# Redesigning a minibinder for a transcriptional regulator

The target was a transcriptional regulator, or possibly one domain of it.

Target sequence: MTTYNWDLIERLLHEVQNGAGHSFTPRPYAEQHAAAKAAEGEPTGNLDDLKVTATEYEKLLLDRGFIESRPEEEGGNGENFVLTPRGSSLLCLIDSSIPGNDHPRQVLEEQADALDPATFDQVASKAQIA

Starting binder sequence: SLPLTKRERFIAHMLQNFARNLFRNLEESGGEDEKEIKFAIRQIEEHAKVNTGGQPDALKAFLEFLDENKKNPVAKELYKILKELQ

Here is the predicted structure of the unmutated complex.
Amino acid sequence: MTTYNWDLIERLLHEVQNGAGHSFTPRPYAEQHAAAKAAEGEPTGNLDDLKVTATEYEKLLLDRGFIESRPEEEGGNGENFVLTPRGSSLLCLIDSSIPGNDHPRQVLEEQADALDPATFDQVASKAQIA
Amino acid sequence: SLPLTKRERFIAHMLQNFARNLFRNLEESGGEDEKEIKFAIRQIEEHAKVNTGGQPDALKAFLEFLDENKKNPVAKELYKILKELQ
Repeated sequence: MTTYNWDLIERLLHEVQNGAGHSFTPRPYAEQHAAAKAAEGEPTGNLDDLKVTATEYEKLLLDRGFIESRPEEEGGNGENFVLTPRGSSLLCLIDSSIPGNDHPRQVLEEQADALDPATFDQVASKAQIA
Repeated sequence: SLPLTKRERFIAHMLQNFARNLFRNLEESGGEDEKEIKFAIRQIEEHAKVNTGGQPDALKAFLEFLDENKKNPVAKELYKILKELQ
């Protein structure tokens, strides 16, 4: 059973979305995540561990097709990512700013690996029926 | 017509936020880079097609959002493209 830090993944996906194909790195996202949690009065955890985890999540999201590099012929430079439609679906399902959106995170957490592409696509297609 | 389901509101909200972020980034970059404009249109079109597939009321809500933003030429072009999916 693989356990994910959904808040950090949500932050990363938002930063990719907000960057709109401009460059970003995992370290600023981890620092921004920690600052946002501190401003909300919530525990932030170890910052160095968050930076490592953010780097691991960037690679995982890229390898599994939730984000992609902007094509070089369209201005890609190896550091500018965009959400794929799968990545946008994941963000929609886990977005904590949407009222009542806790149920999709529970469904994802019931999976052995919610971010396996075949598993995720199957869950996402069913969760969109509500 | 009929009210949106909770899920249709989720999809429309996600697409609207995605589009707002791309529109904001275009404005901040000085607005007229044709490469950036074409990229933004392709990204929003692709996401709308995938996320509203079989969801005509969510697509309609997103089209209404684009129409409300028609002063932006990118939103106006996207409306034209996505209207054909109805």

Every structure here was predicted, and every effect on binding was computed from those structures rather than measured.

## Round 1: E36→Q and V50→I

In the binder variant carrying E36→Q and V50→I, the predicted interaction with the target was greatly weakened. On the binder's second helix, E36 had formed a salt bridge with target R70, and V50 had rested against target P85. The variant could not be placed reliably, so the lost charge, the added bulk or both may have been responsible. The starting design remained the current lead.

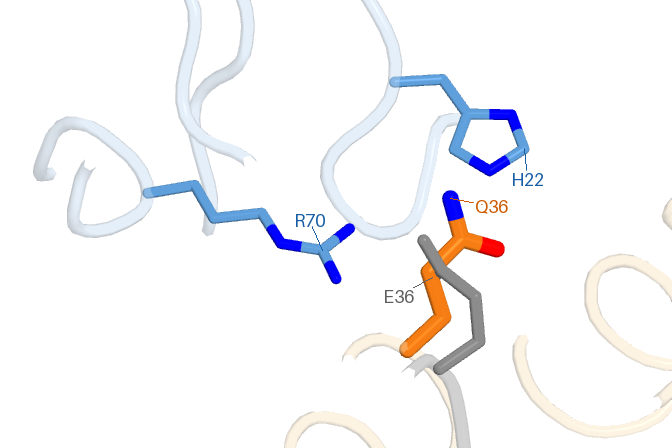
E36→Q near target H22 and R70, with the variant overlaid on the earlier pose (old side chain gray, new orange, target residues blue). The close-ups each come from a single predicted structure, whose polar contacts are dashed; the discussion ignores those that don't recur across predictions.

## Round 2: N17→S and V50→M

Next came N17→S and V50→M, giving a binder predicted to be looser than the current lead. Binder N17, on the first helix, had no stable target contact, which casts suspicion on the longer side chain facing target P85. With paired changes and no dependable pose, that remained a guess.

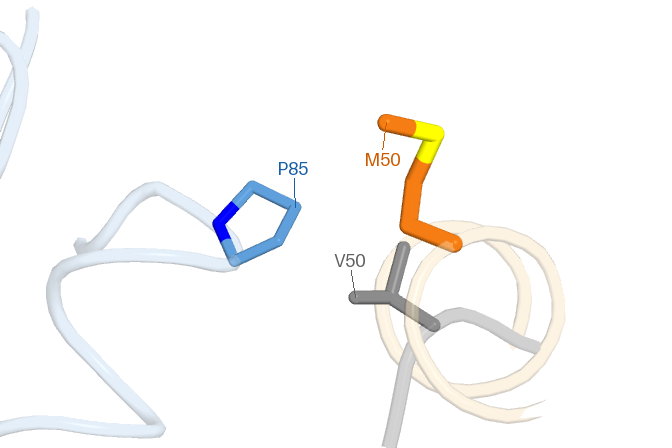
V50→M beside target P85.

## Round 3: M14→Q

M14→Q made the design bind worse in the prediction. This first-helix methionine had lain against target S88 and C92. Glutamine is similar in length but polar, so the site may prefer a nonpolar side chain, although the variant's placement was too uncertain to confirm this.

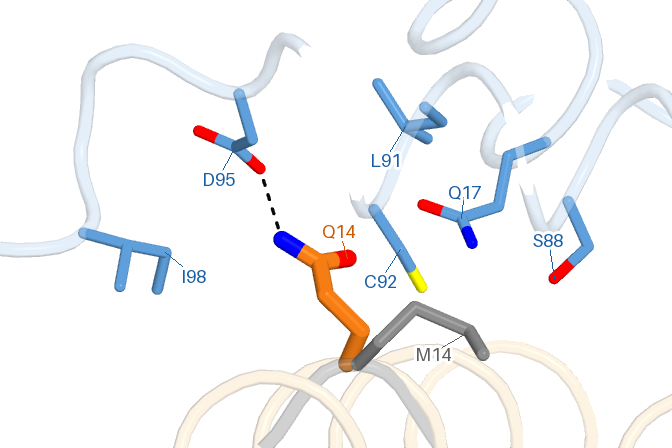
M14→Q among target Q17, S88, L91, C92, D95 and I98.

## Round 4: N51→H

Grafting N51→H onto the current lead improved its modelled grip. On the second helix, asparagine had only grazed target P85 and S89. Histidine packed against P85 and hydrogen-bonded to its backbone and to target S88, probably because the ring reaches farther while still offering polar nitrogens.

Binder H47 gained packing on target L83 but lost its bond to the target T84 backbone. Binder K6 reached target A130, while binder M14 left target S88. This variant became the current lead.

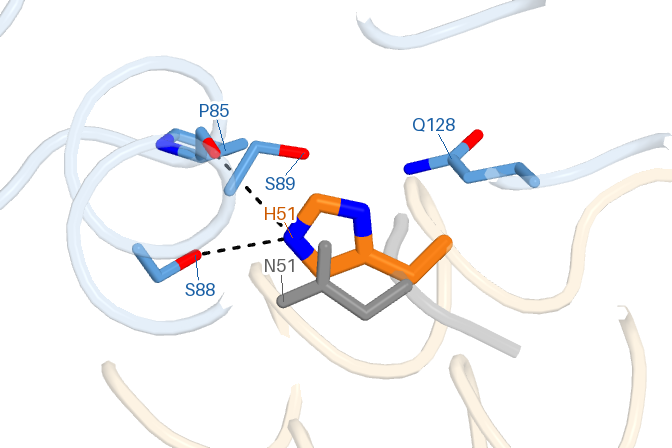
N51→H near target P85, S88, S89 and Q128.

## Round 5: H51→Y

In the H51→Y variant, the computed interaction was weakened. Tyrosine kept the packing and backbone bond at target P85 and touched target S89, but made no bond to target S88. Binder H47 also lost its hold on target L83, suggesting that the larger ring disturbed its neighbor. H51 stayed.

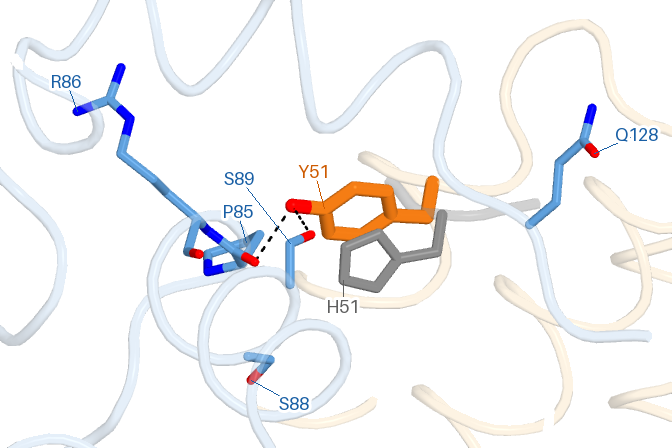
H51→Y near target P85, R86, S88, S89 and Q128.

## Round 6: H47→Q

H47→Q produced a binder expected to be looser than the current lead. This second-helix histidine had packed along target L83, T84 and P85 and hydrogen-bonded to the L83 backbone and to target S88. Glutamine kept only the S88 bond, which apparently could not stand in for the ring's close fit.

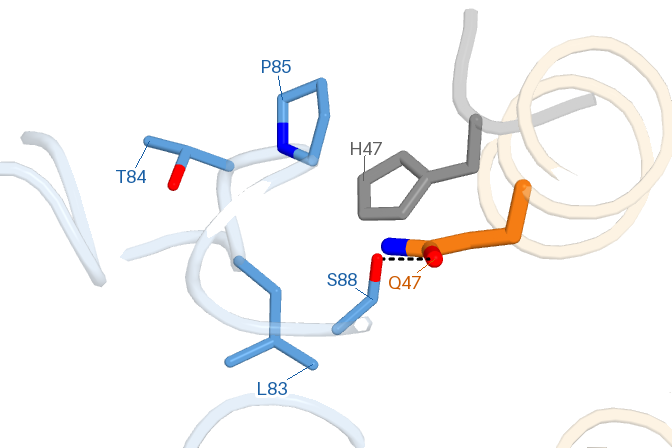
H47→Q facing target L83, T84, P85 and S88.

## Round 7: H47→N and A48→V

Together, H47→N and A48→V made predicted binding far worse. Like glutamine, asparagine bonded to target S88 but gave up target L83, T84 and P85. Binder position 48 had no lasting target contact in either form, and its share of the decline could not be separated.

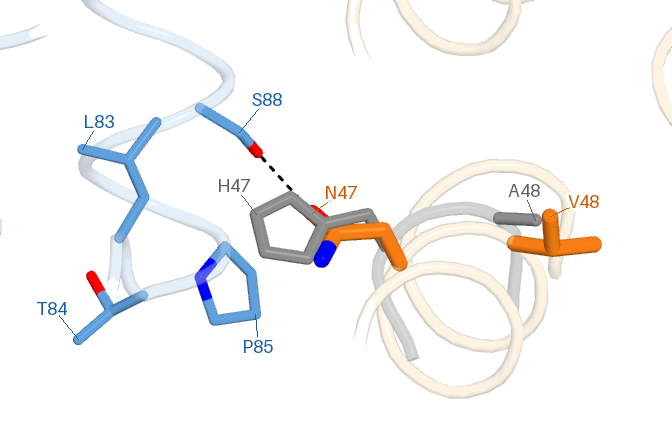
H47→N and A48→V with target L83, T84, P85 and S88.

## Round 8: N21→S and H47→M

Adding N21→S and H47→M loosened the current lead's predicted grip. On the first helix, serine still lay against target Q17, now bonding to its backbone and to target N18. Methionine packed against target T84, P85 and S88 but lacked histidine's hydrogen bonds. Packing alone may be insufficient at binder position 47, though neither change was isolated.

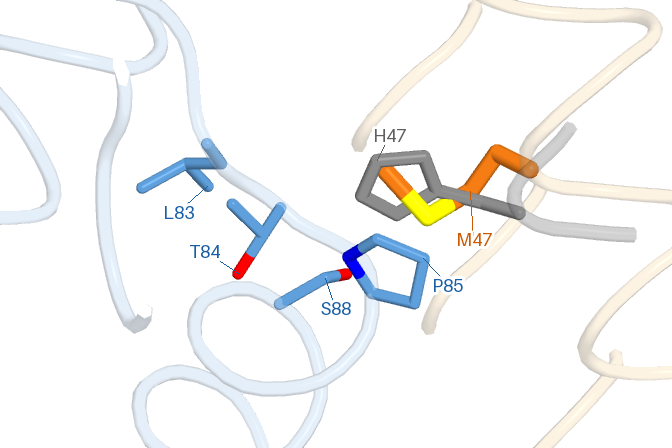
H47→M beside target L83, T84, P85 and S88.

## Round 9: E36→W

With E36→W, the modelled interaction was roughly preserved. Tryptophan replaced the salt bridge by packing against target R70, as aromatic rings often do with arginine. First-helix contacts were also reshuffled: binder R7 gained a bond to target Q128, while binder N21 lost its bond to target Q17. These trades may have balanced, and the current lead was kept.

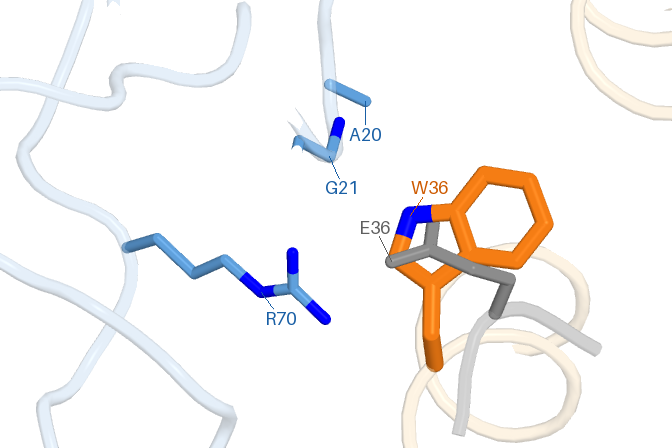
E36→W near target A20, G21 and R70.

## Round 10: M14→F and H47→Y

The pair M14→F and H47→Y yielded a far looser binder by prediction. Phenylalanine kept target C92 and exchanged target S89 for S88 and L91. Tyrosine touched target L83 and S88 without histidine's hydrogen bonds. The whole binder shifted, and its F18 came away from target L83, so the larger rings may have crowded this patch.

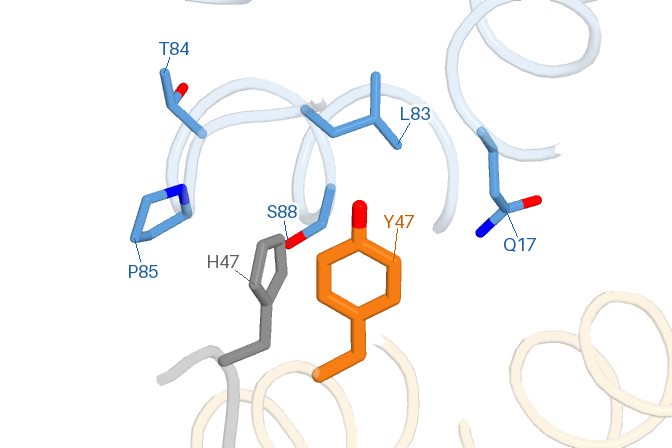
H47→Y among target Q17, L83, T84, P85 and S88.

## Round 11: R7→M and K35→L

R7→M and K35→L left predicted binding about the same. The charged originals, on the first and second helices, had only brushed the target. Methionine now lay against target Q128 and leucine against target E74, but nonpolar contact with these polar residues seemed to add little. Neither change was carried forward.

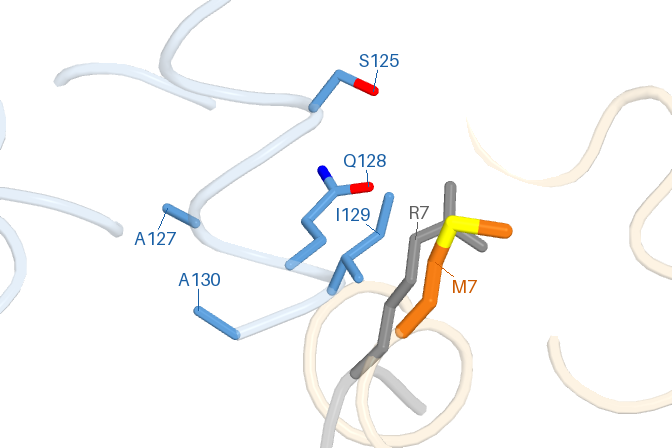
R7→M near target S125, A127, Q128, I129 and A130.

## Round 12: Q55→L

Placing Q55→L in the current lead loosened its computed grip. This loop position had no steady contact with the target before or after. Binder K6 lost its packing on target A130, but the contacts offered no clear explanation.

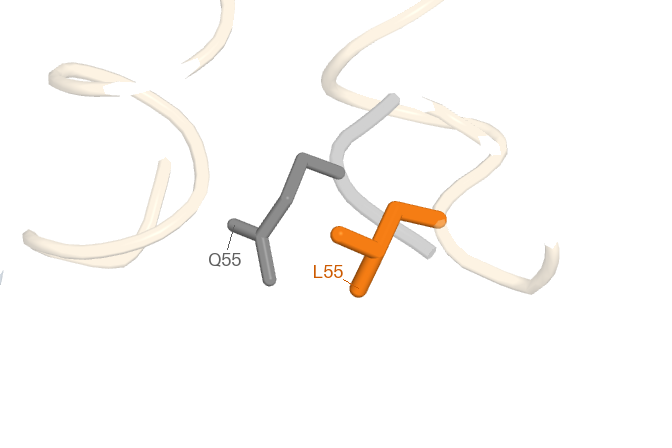
Q55→L, with no target residue near enough to draw.

## Round 13: V50→L

In the V50→L variant, the predicted interaction was greatly weakened. Valine had sat against target P85, whereas leucine left no trustworthy pose. This single change, consistent with the earlier isoleucine and methionine variants, suggested that there was little room for anything larger than valine.

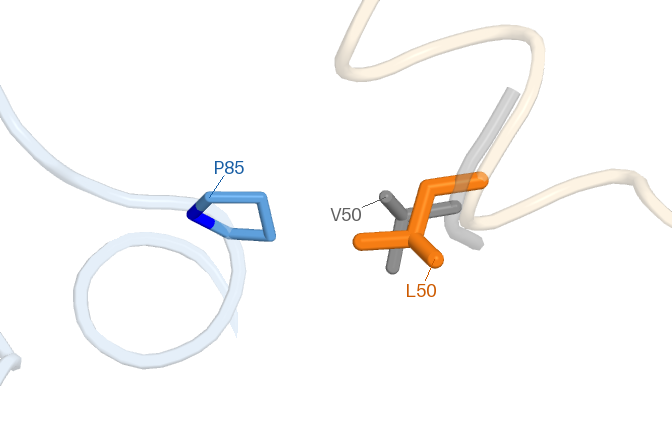
V50→L beside target P85.

## Round 14: F18→S

F18→S gave a binder predicted to be far looser than the current lead. The first-helix phenylalanine had packed against target Q17, L83 and S88, with a backbone hydrogen bond to Q17. Serine offered only a bond to Q17, and binder M14, N21 and N25 also lost contacts. The large ring probably helped seat this helix.

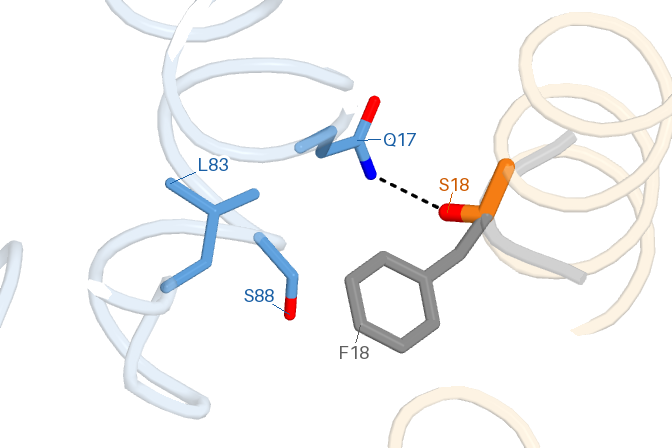
F18→S near target Q17, L83 and S88.

## Round 15: K35→N and H51→R

K35→N and H51→R made the design bind far worse in the model. Binder position 35 remained peripheral. Arginine packed against target P85 but made none of histidine's hydrogen bonds, and binder H47 lost its bond to target S88. That made position 51 the likelier cause.

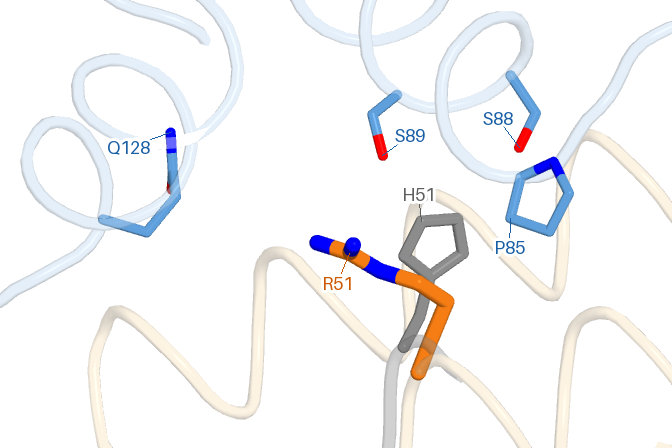
H51→R near target P85, S88, S89 and Q128.

## Round 16: F10→Y

Grafting F10→Y onto the current lead loosened its predicted grip. On the first helix, phenylalanine had contacted target C92, L93 and Q128. Tyrosine kept C92 but otherwise lay against target I98 and N101, hydrogen-bonding to the latter. The hydroxyl may have drawn the ring out of a more favorable nonpolar seat.

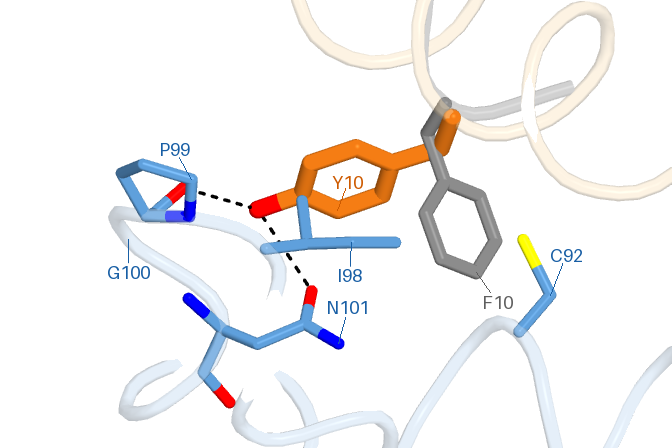
F10→Y near target C92, I98 and N101, with the old binder overlaid on the new pose.

## Round 17: R7→E

In the R7→E variant, the computed interaction was essentially preserved. Arginine had skimmed the target's C-terminal end, and glutamate just reached target Q128, so charge seemed unimportant here. Binder K6 lost target A130 without evident cost. The current lead was retained.

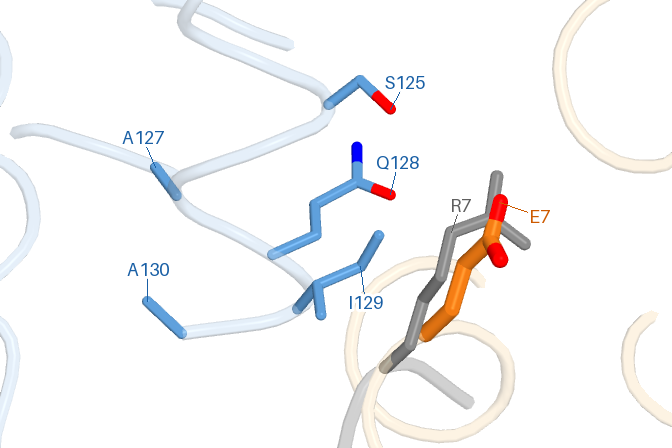
R7→E near target S125, A127, Q128, I129 and A130.

## Round 18: H51→N and E64→D

H51→N with E64→D produced a binder expected to be far looser than the current lead. Asparagine gave up target P85 and S88 and only grazed target S89. Binder position 64, on the third helix, had no stable target contact either way. Given round 4, losing histidine probably explained much of the decline.

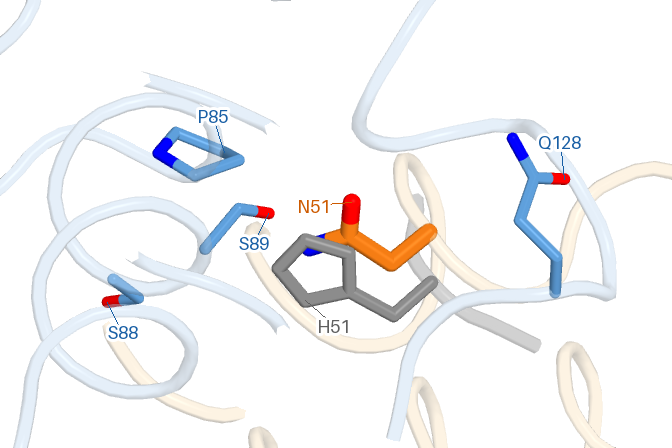
H51→N near target P85, S88, S89 and Q128.

## Round 19: N21→G and E64→R

N21→G and E64→R made predicted binding far better, and the variant became the current lead. Asparagine had packed against and bonded to target Q17, whereas glycine scarcely met target Q17 and N18. Binder N25 moved from those residues to target A20, binder E28 bonded to target H22, and binder M14 regained target S88.

Removing the side chain may have let the first helix settle more favorably. Binder R64 made no steady target contact, but could have acted through charge or folding, so neither change earned sole credit.

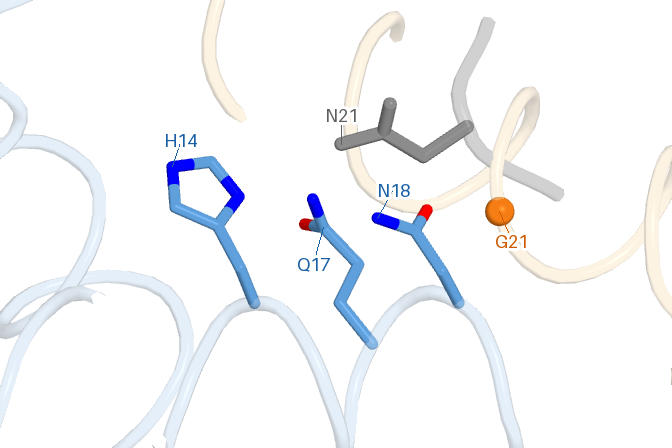
N21→G near target H14, Q17 and N18.

## The final design

The round 19 design was the best overall. It carried N21→G, N51→H and E64→R, had a confidently modelled interface, and was predicted to bind far better than the start.

Final binder sequence: SLPLTKRERFIAHMLQNFARGLFRNLEESGGEDEKEIKFAIRQIEEHAKVHTGGQPDALKAFLRFLDENKKNPVAKELYKILKELQ

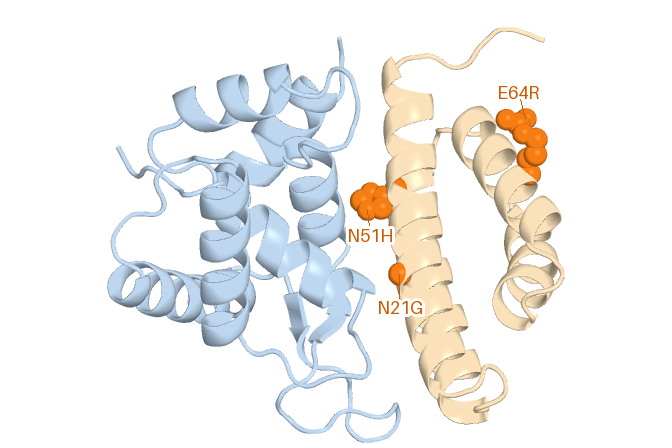
The final complex, with the target pale blue, the binder pale orange and side chains that differ from the start as orange spheres.

## What this target wants from a binder

The predictions favored histidines at binder positions 47 and 51, combining ring packing with hydrogen bonds to the target's L83 and P85 backbones and to its S88. Between them, compact valine at binder position 50 suited target P85. Every variant that replaced these residues fared worse.

On the binder's first helix, the predictions favored nonpolar F10, M14 and F18 against the target surface around L83, S88, C92 and L93. They also favored binder G21 and R64, tested only as a pair. Binder positions 7, 35 and 36 tolerated some substitutions, even tryptophan in place of the salt bridge to target R70.

The models argued against enlarging binder V50, putting polar groups at positions 10, 14 or 18, replacing either key histidine and, for unclear reasons, placing leucine at loop position 55.